Engineer: The target is UPF0102 protein DCX13_03545, from Rhodobacterales: MALCEGKGGARVRAERQHRGRAAMLAGKAAEETVERAYRRGGATLRARRWRGESGEIDLVMQGGDGLYFVEVKAAANFERAAASLMPSQMRRIVLAAQEYVGGEPDGALTPMRFDLAMVNGRGEMQVLENAFGEF

The starting binder is a nanobody: EVQLVESGGGLVQPGGSLRLSCVGSGRLSGSPWMGWYRQAPGQEPEFLARIMRGDFTVYADSVKGRFTISRDLAKSTVYLQMDYLKPEDTAVYYCNAIDVGEFTDAWGQGTQVTVSS

A model of the two together, with the target as the first chain:
């Protein structure tokens, strides 16, 4: 079944404009907030906005048990942040991570974890560890 | 191939409750993301709730506090408990599953919920 994606209109247009500006500012602040939280938890930064042939990874963090590939979603609330991660984006992130680990000592055997970090409009964060990818 | 079948819809009085079920068949990776949407005639589809890996849940503001999503992975079933139903909740309710390992999704055919006195 195909669900209709939004319809045009003055209210929708105004909301997109406000969301676009807020998302840009929240995106930069959100990535910084998430990075700090991962560092506080003991992980170290490996890369920001790492671009592979297949896609871009917001944060690559080195944890004790492997590499954490983190997608950061900022929105007015957590449900909007969570809803914005689509299967096609998950695929691109996983493929980009596979490219990234090609430079690691263990290559394709490098333990990988794909996390979703959500930041709401108040700057509060929730992380769903191991949110997608093969387990 | 994944097939989703919703059930549990029907006619209920305002203030009443219904529990929707959605049973999946076919191959799904691990702990898929599963969710509920609804669509009333002449309106845009509306996201309601999603349950993700580790039973992490999110809800649309319009139903938070009244609707509860849950699941039984052994039965490949997701539930939507709907309490304090209002005439505005009248819609066809659709189940969705996202296979987060194969990056595919599936949708049910929908079940009608009608809230009327």

Where do they meet?

Analyst: Numbering sequentially along each chain, the binder's CDR3 lies against target Pro87, Met90, Arg91 and Val94, while CDR2 covers target strand residues Met118, Gln126 and Leu128 and helical Glu79 and Ala82. Both loops, along with CDR1, reach the target's tail, Asn130 to Phe135. All structures and outcomes here are computed rather than measured, with each effect drawn from comparing predicted interfaces.

Engineer: With that design as the parent, what do R50K, F56M, G101R and F103Y do?

Analyst: The mutant is a poorer predicted binder. The pose shifts, and in CDR3 Tyr103 keeps target Met90 and Arg91 but loses Pro87 and Val94. In CDR2, Met56 preserves the strand contacts, while Arg53 stops packing against target Ala131 and Phe132. No single mutation can be blamed.

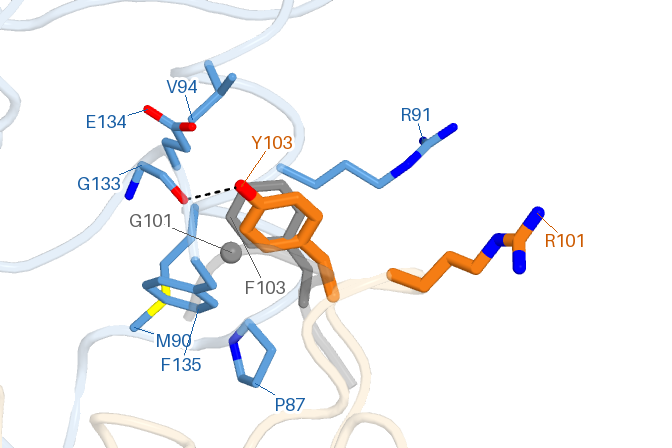
F103Y and G101R near target Pro87, Met90, Arg91 and Glu134, with old side chains gray, new ones orange and target residues blue. Throughout, dashed lines are the polar contacts of just the one model drawn; some don't hold up in repeat predictions, and the text doesn't count them.

Engineer: What about R50K, I98M, F103I and T104N?

Analyst: Predicted binding is far weaker. The parent's Ile98 and Phe103 both rest on target Pro87, so reshaping them may spoil the CDR3 fit, but the mutant has no reliable pose to check.

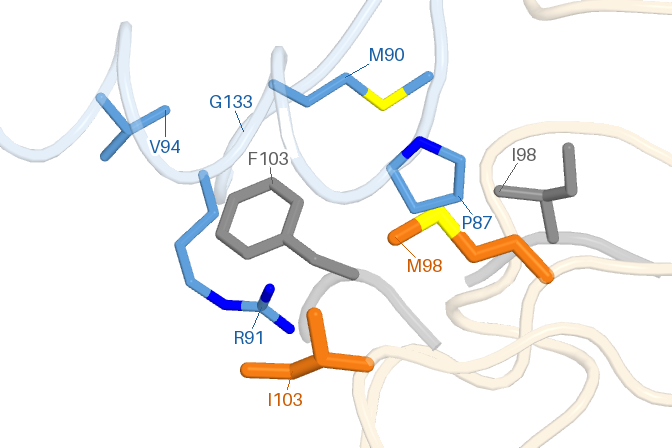
F103I and I98M overlaid on the parent's pose, beside target Pro87, Met90, Arg91 and Val94.

Engineer: And F103M alone?

Analyst: It is predicted to be severely damaging, and the binder cannot be placed with confidence. Binder Phe103 spans target Pro87, Met90, Arg91 and Val94. Methionine is also hydrophobic but flexible, which suggests that this helical surface needs a broad, rigid ring.

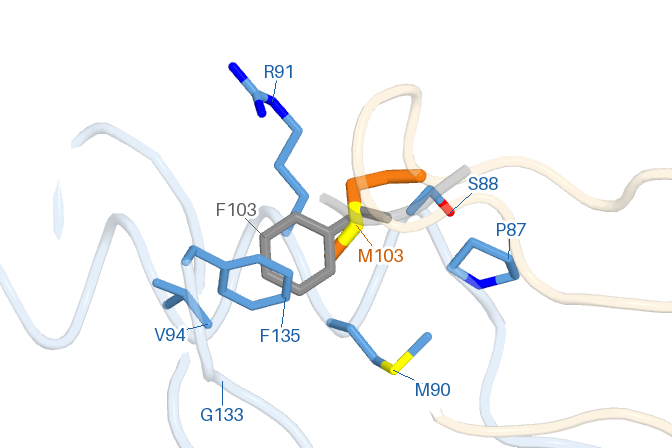
F103M with target Pro87, Met90, Arg91 and Val94.

Engineer: How does F56P fare in CDR2?

Analyst: It is predicted to destabilize the complex greatly. No dependable pose emerges. Proline removes the ring covering target Met118, Gln126 and Leu128 and also constrains the backbone; either could matter.

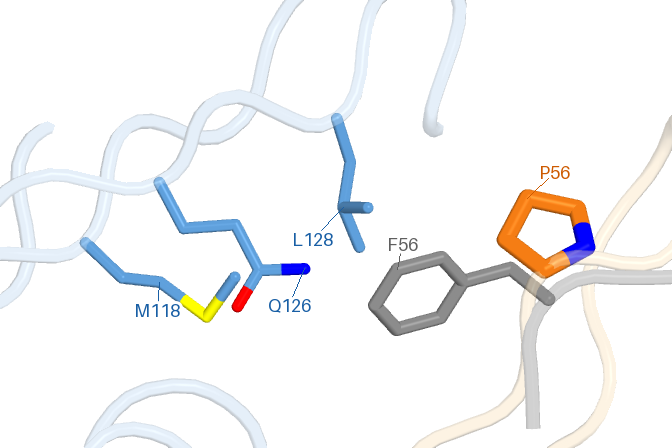
F56P with target Met118, Gln126 and Leu128.

Engineer: What happens with S29I, W33S, I98F and F103Y?

Analyst: Predicted binding is weaker. In CDR1, Ser33 retains target Met90 but loses tryptophan's contacts with Leu85 and Ala131. In a shifted pose, binder Phe98 meets target Met90 and Arg91, and binder Tyr103 hydrogen-bonds to target Gln98. These gains apparently fail to offset the losses, which include binder Arg53's packing against the tail.

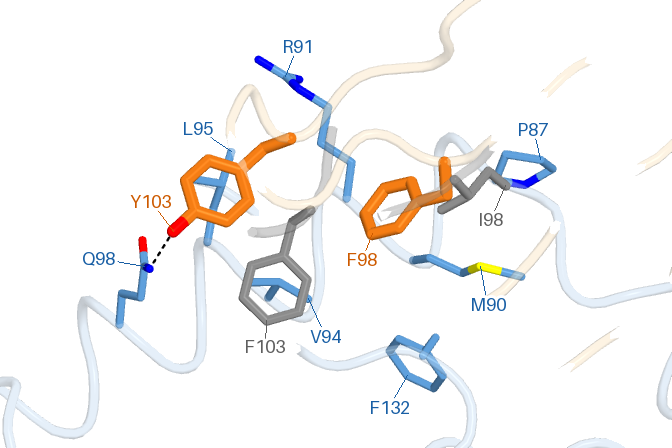
F103Y and I98F near target Met90, Arg91 and Gln98, with the parent overlaid on the new pose.

Engineer: What about F56Y, T57I, G101R and D105E?

Analyst: This mutant is a better predicted binder and becomes the parent. Binder Tyr56 keeps the ring's strand packing and adds a hydrogen bond to target Gln126. Binder Arg101 forms a salt bridge with target Glu134, which glycine only brushed. Binder Ile57 makes no consistent contact and Glu105 just grazes target Pro87, so the new polar interactions are the likelier explanation, though neither is isolated.

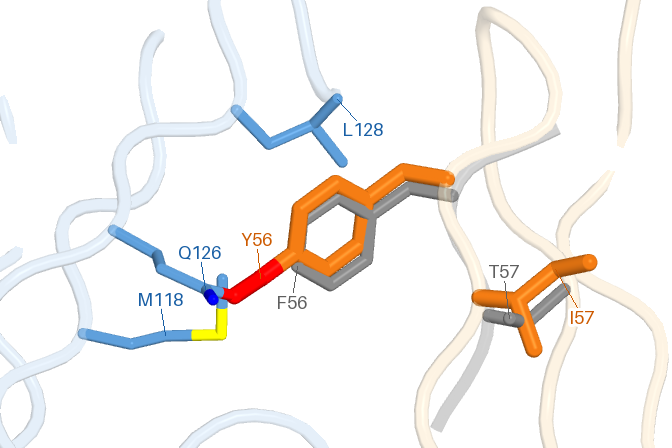
F56Y and T57I with target Met118, Gln126 and Leu128.

Engineer: And R50N, M52Q, R53V and I98T?

Analyst: Together they are predicted to be highly damaging. In the parent, Met52 lies against target Ala82 and Leu128, and Arg53 hydrogen-bonds to the backbone of target Asn130 and Gly133. Glutamine is more polar than methionine, and valine's side chain cannot donate those bonds. Both are plausible costs, but the mutant's placement is uncertain.

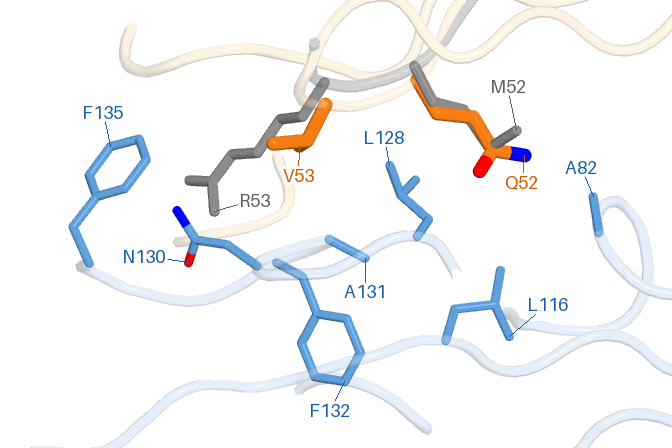
R53V and M52Q overlaid on the parent's pose, near target Ala82, Leu128, Asn130 and Phe132.

Engineer: What comes of Y56L with R101G?

Analyst: The pair is predicted to destabilize the complex. Binder Leu56 loses target Met118 and the hydrogen bond to Gln126, while binder Gly101 gives up the salt bridge to target Glu134. Their shares cannot be separated.

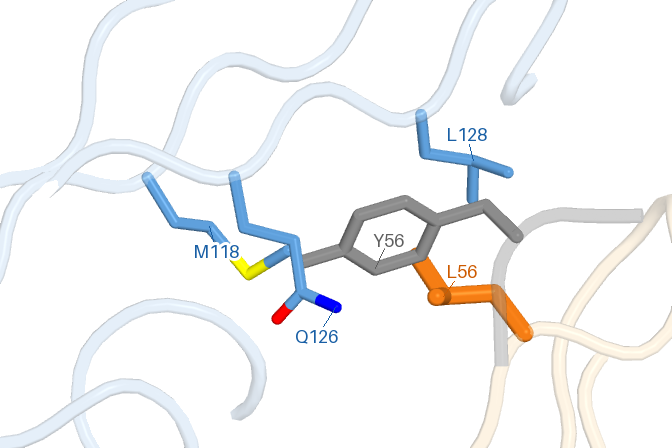
Y56L with target Met118, Gln126 and Leu128.

Engineer: How about R50L, M52Q, R53M and V100F?

Analyst: That gives a much poorer predicted binder, without a trustworthy pose. Binder Arg53's hydrogen-bonding group is again removed, and phenylalanine may crowd the spot where binder Val100 meets target Met90 and Phe132.

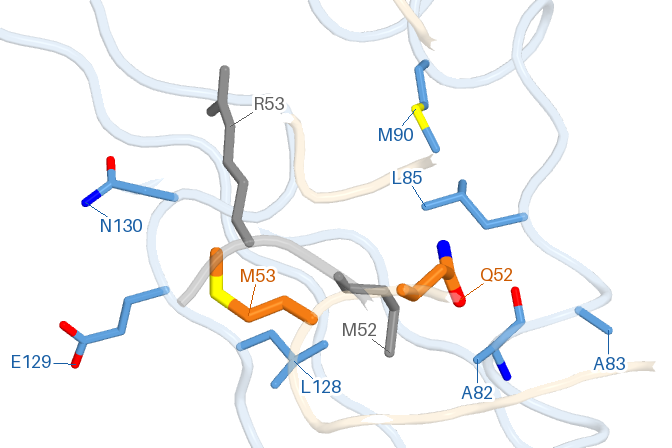
R53M and M52Q with target Ala82, Leu128 and Asn130.

Engineer: What do V58I and E102W do?

Analyst: They are predicted to be tolerated, with essentially no change, so the parent stays. Binder Ile58 keeps target Glu79 and trades Ala82 for Phe78. Binder Glu102 only skimmed target Arg91, and tryptophan finds no lasting partner.

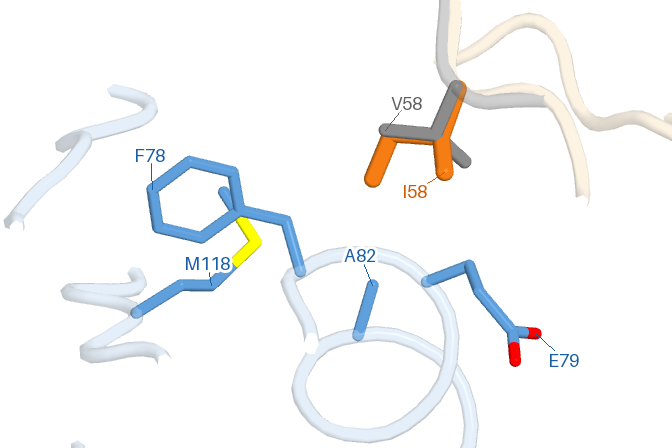
V58I near target Phe78, Glu79 and Ala82, with the parent overlaid on the new pose.

Engineer: And W33I with V100T?

Analyst: Predicted binding is stronger, and both are carried forward. Binder Ile33 keeps only target Met90. Binder Thr100 loses that methionine but retains target Phe132 and the backbone hydrogen bond with Gly133. Meanwhile, binder Arg50 gains hydrogen bonds to the backbone of target Ala83 and Leu85, and binder Arg53 gains one to target Asn130. A smaller residue at 33 may let Arg50 approach, although the earlier mutant containing W33S suggests that making room is not enough.

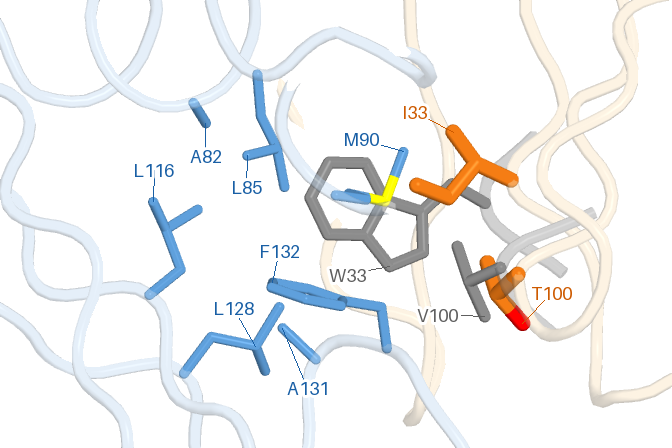
V100T and W33I with target Leu85, Met90, Ala131 and Phe132.

Engineer: What does E102L do?

Analyst: It is predicted to be very damaging. Neither side chain at this CDR3 position touches the target consistently, so the contacts do not explain it.

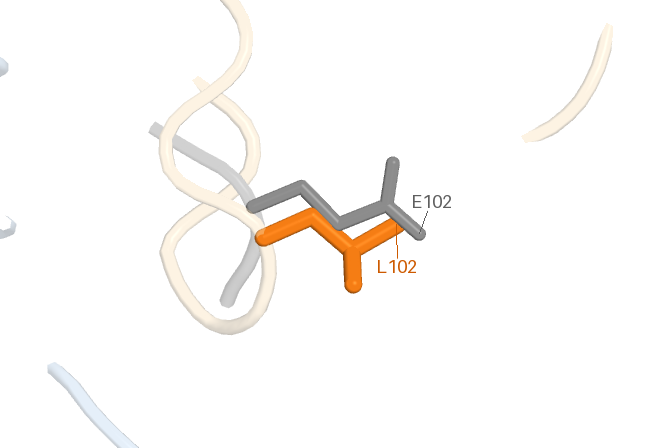
E102L, with no target residue close enough to draw.

Engineer: And V58D?

Analyst: Predicted binding is much weaker. Binder Val58 sat against target Glu79 and Ala82; aspartate keeps only Glu79, and their like charges probably repel. The pose moves, and binder Arg50 loses its bonds to target Ala83 and Leu85. New contacts with target Lys7 and Arg11 do not appear to compensate.

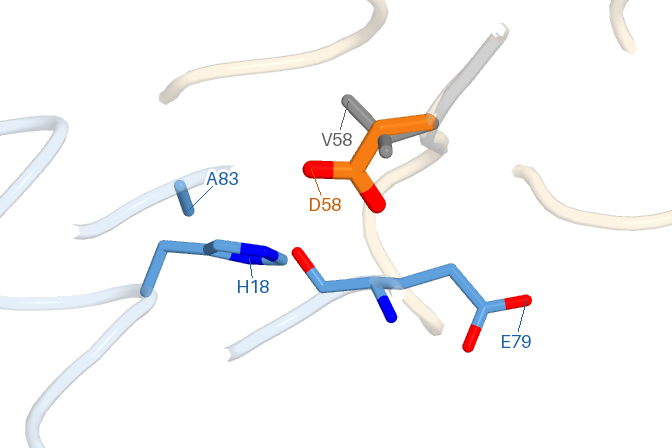
V58D near target His18, Glu79 and Ala83, with the parent overlaid on the new pose.

Engineer: How do M52Y, R53N, T100S and R101N fare?

Analyst: They are predicted to destabilize the complex sharply. Binder Tyr52 exchanges packing against target Leu128 for a hydrogen bond to Ala82's backbone. Along the target's tail, binder Asn53 holds only Ala131, binder Ser100 loses Phe132 and the Gly133 bond, and binder Asn101 cannot form a salt bridge. The shorter side chains probably grip the tail less well.

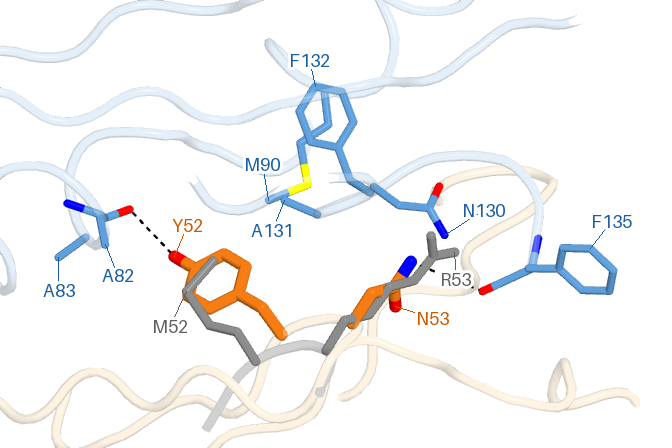
R53N and M52Y with target Ala82, Asn130, Ala131 and Phe132.

Engineer: What about P32H?

Analyst: It is predicted to be advantageous and is kept. Neither residue at this CDR1 position has a stable target contact, so the effect may be indirect, perhaps through a freer loop backbone. Binder Arg53 gains a hydrogen bond to target Ala131's backbone, and binder Thr100 replaces Ile33 against target Met90. However, binder Arg101's salt bridge disappears, as does binder Phe103's contact with target Phe132.

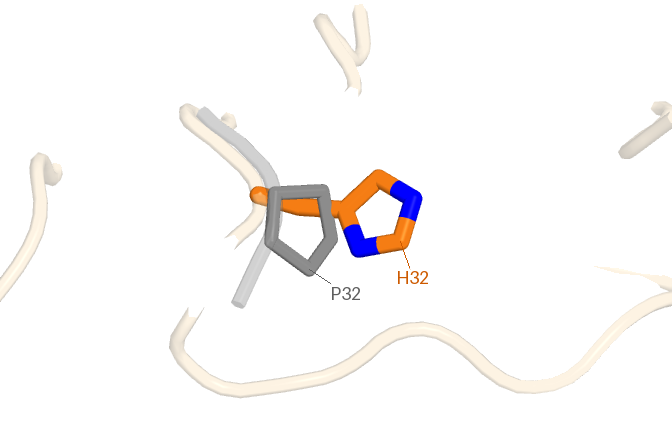
P32H, with no target residue near enough to show.

Engineer: Which design comes out best overall?

Analyst: The one carrying P32H, W33I, F56Y, T57I, V100T, G101R and D105E, a far better predicted binder than the start, with a confidently modelled interface: EVQLVESGGGLVQPGGSLRLSCVGSGRLSGSHIMGWYRQAPGQEPEFLARIMRGDYIVYADSVKGRFTISRDLAKSTVYLQMDYLKPEDTAVYYCNAIDTREFTEAWGQGTQVTVSS

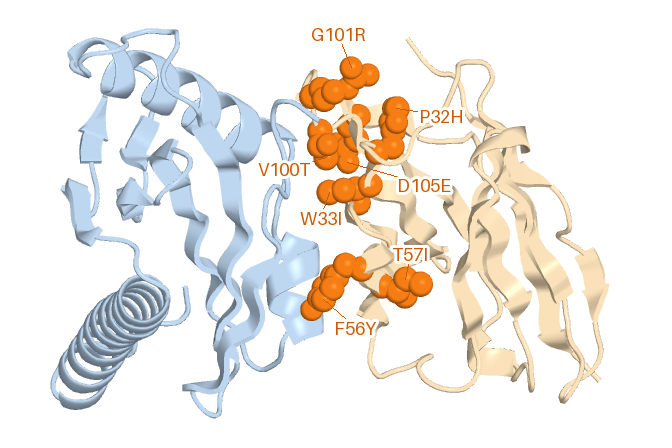
The final complex, with the target pale blue, the binder pale orange and side chains that differ from the start as orange spheres.

Engineer: What does this target want from a binder?

Analyst: The predictions favor aromatic rings at binder positions 103 and 56: phenylalanine against the target's helix around Met90, and tyrosine on its strands, bonding to Gln126. They favor arginines at binder positions 50 and 53, long hydrogen-bond donors that reach the target's backbone around Ala83 and along the tail, although neither is mutated alone.

Around these, the preferred binder has Met52 against target Leu128, Ile98 against target Pro87, and valine or isoleucine at 58 beside target Glu79, which pairs with binder Lys64. Binder Ile33 and Thr100 are favored as a pair, and histidine over proline at 32. The salt bridge to target Glu134 appears dispensable.

In the binder, the predictions argue against methionine at 103, proline at 56, negative charge at 58, and replacing Met52 and Arg53 together. They also disfavor leucine at 102, so a position without target contacts is not necessarily free to change.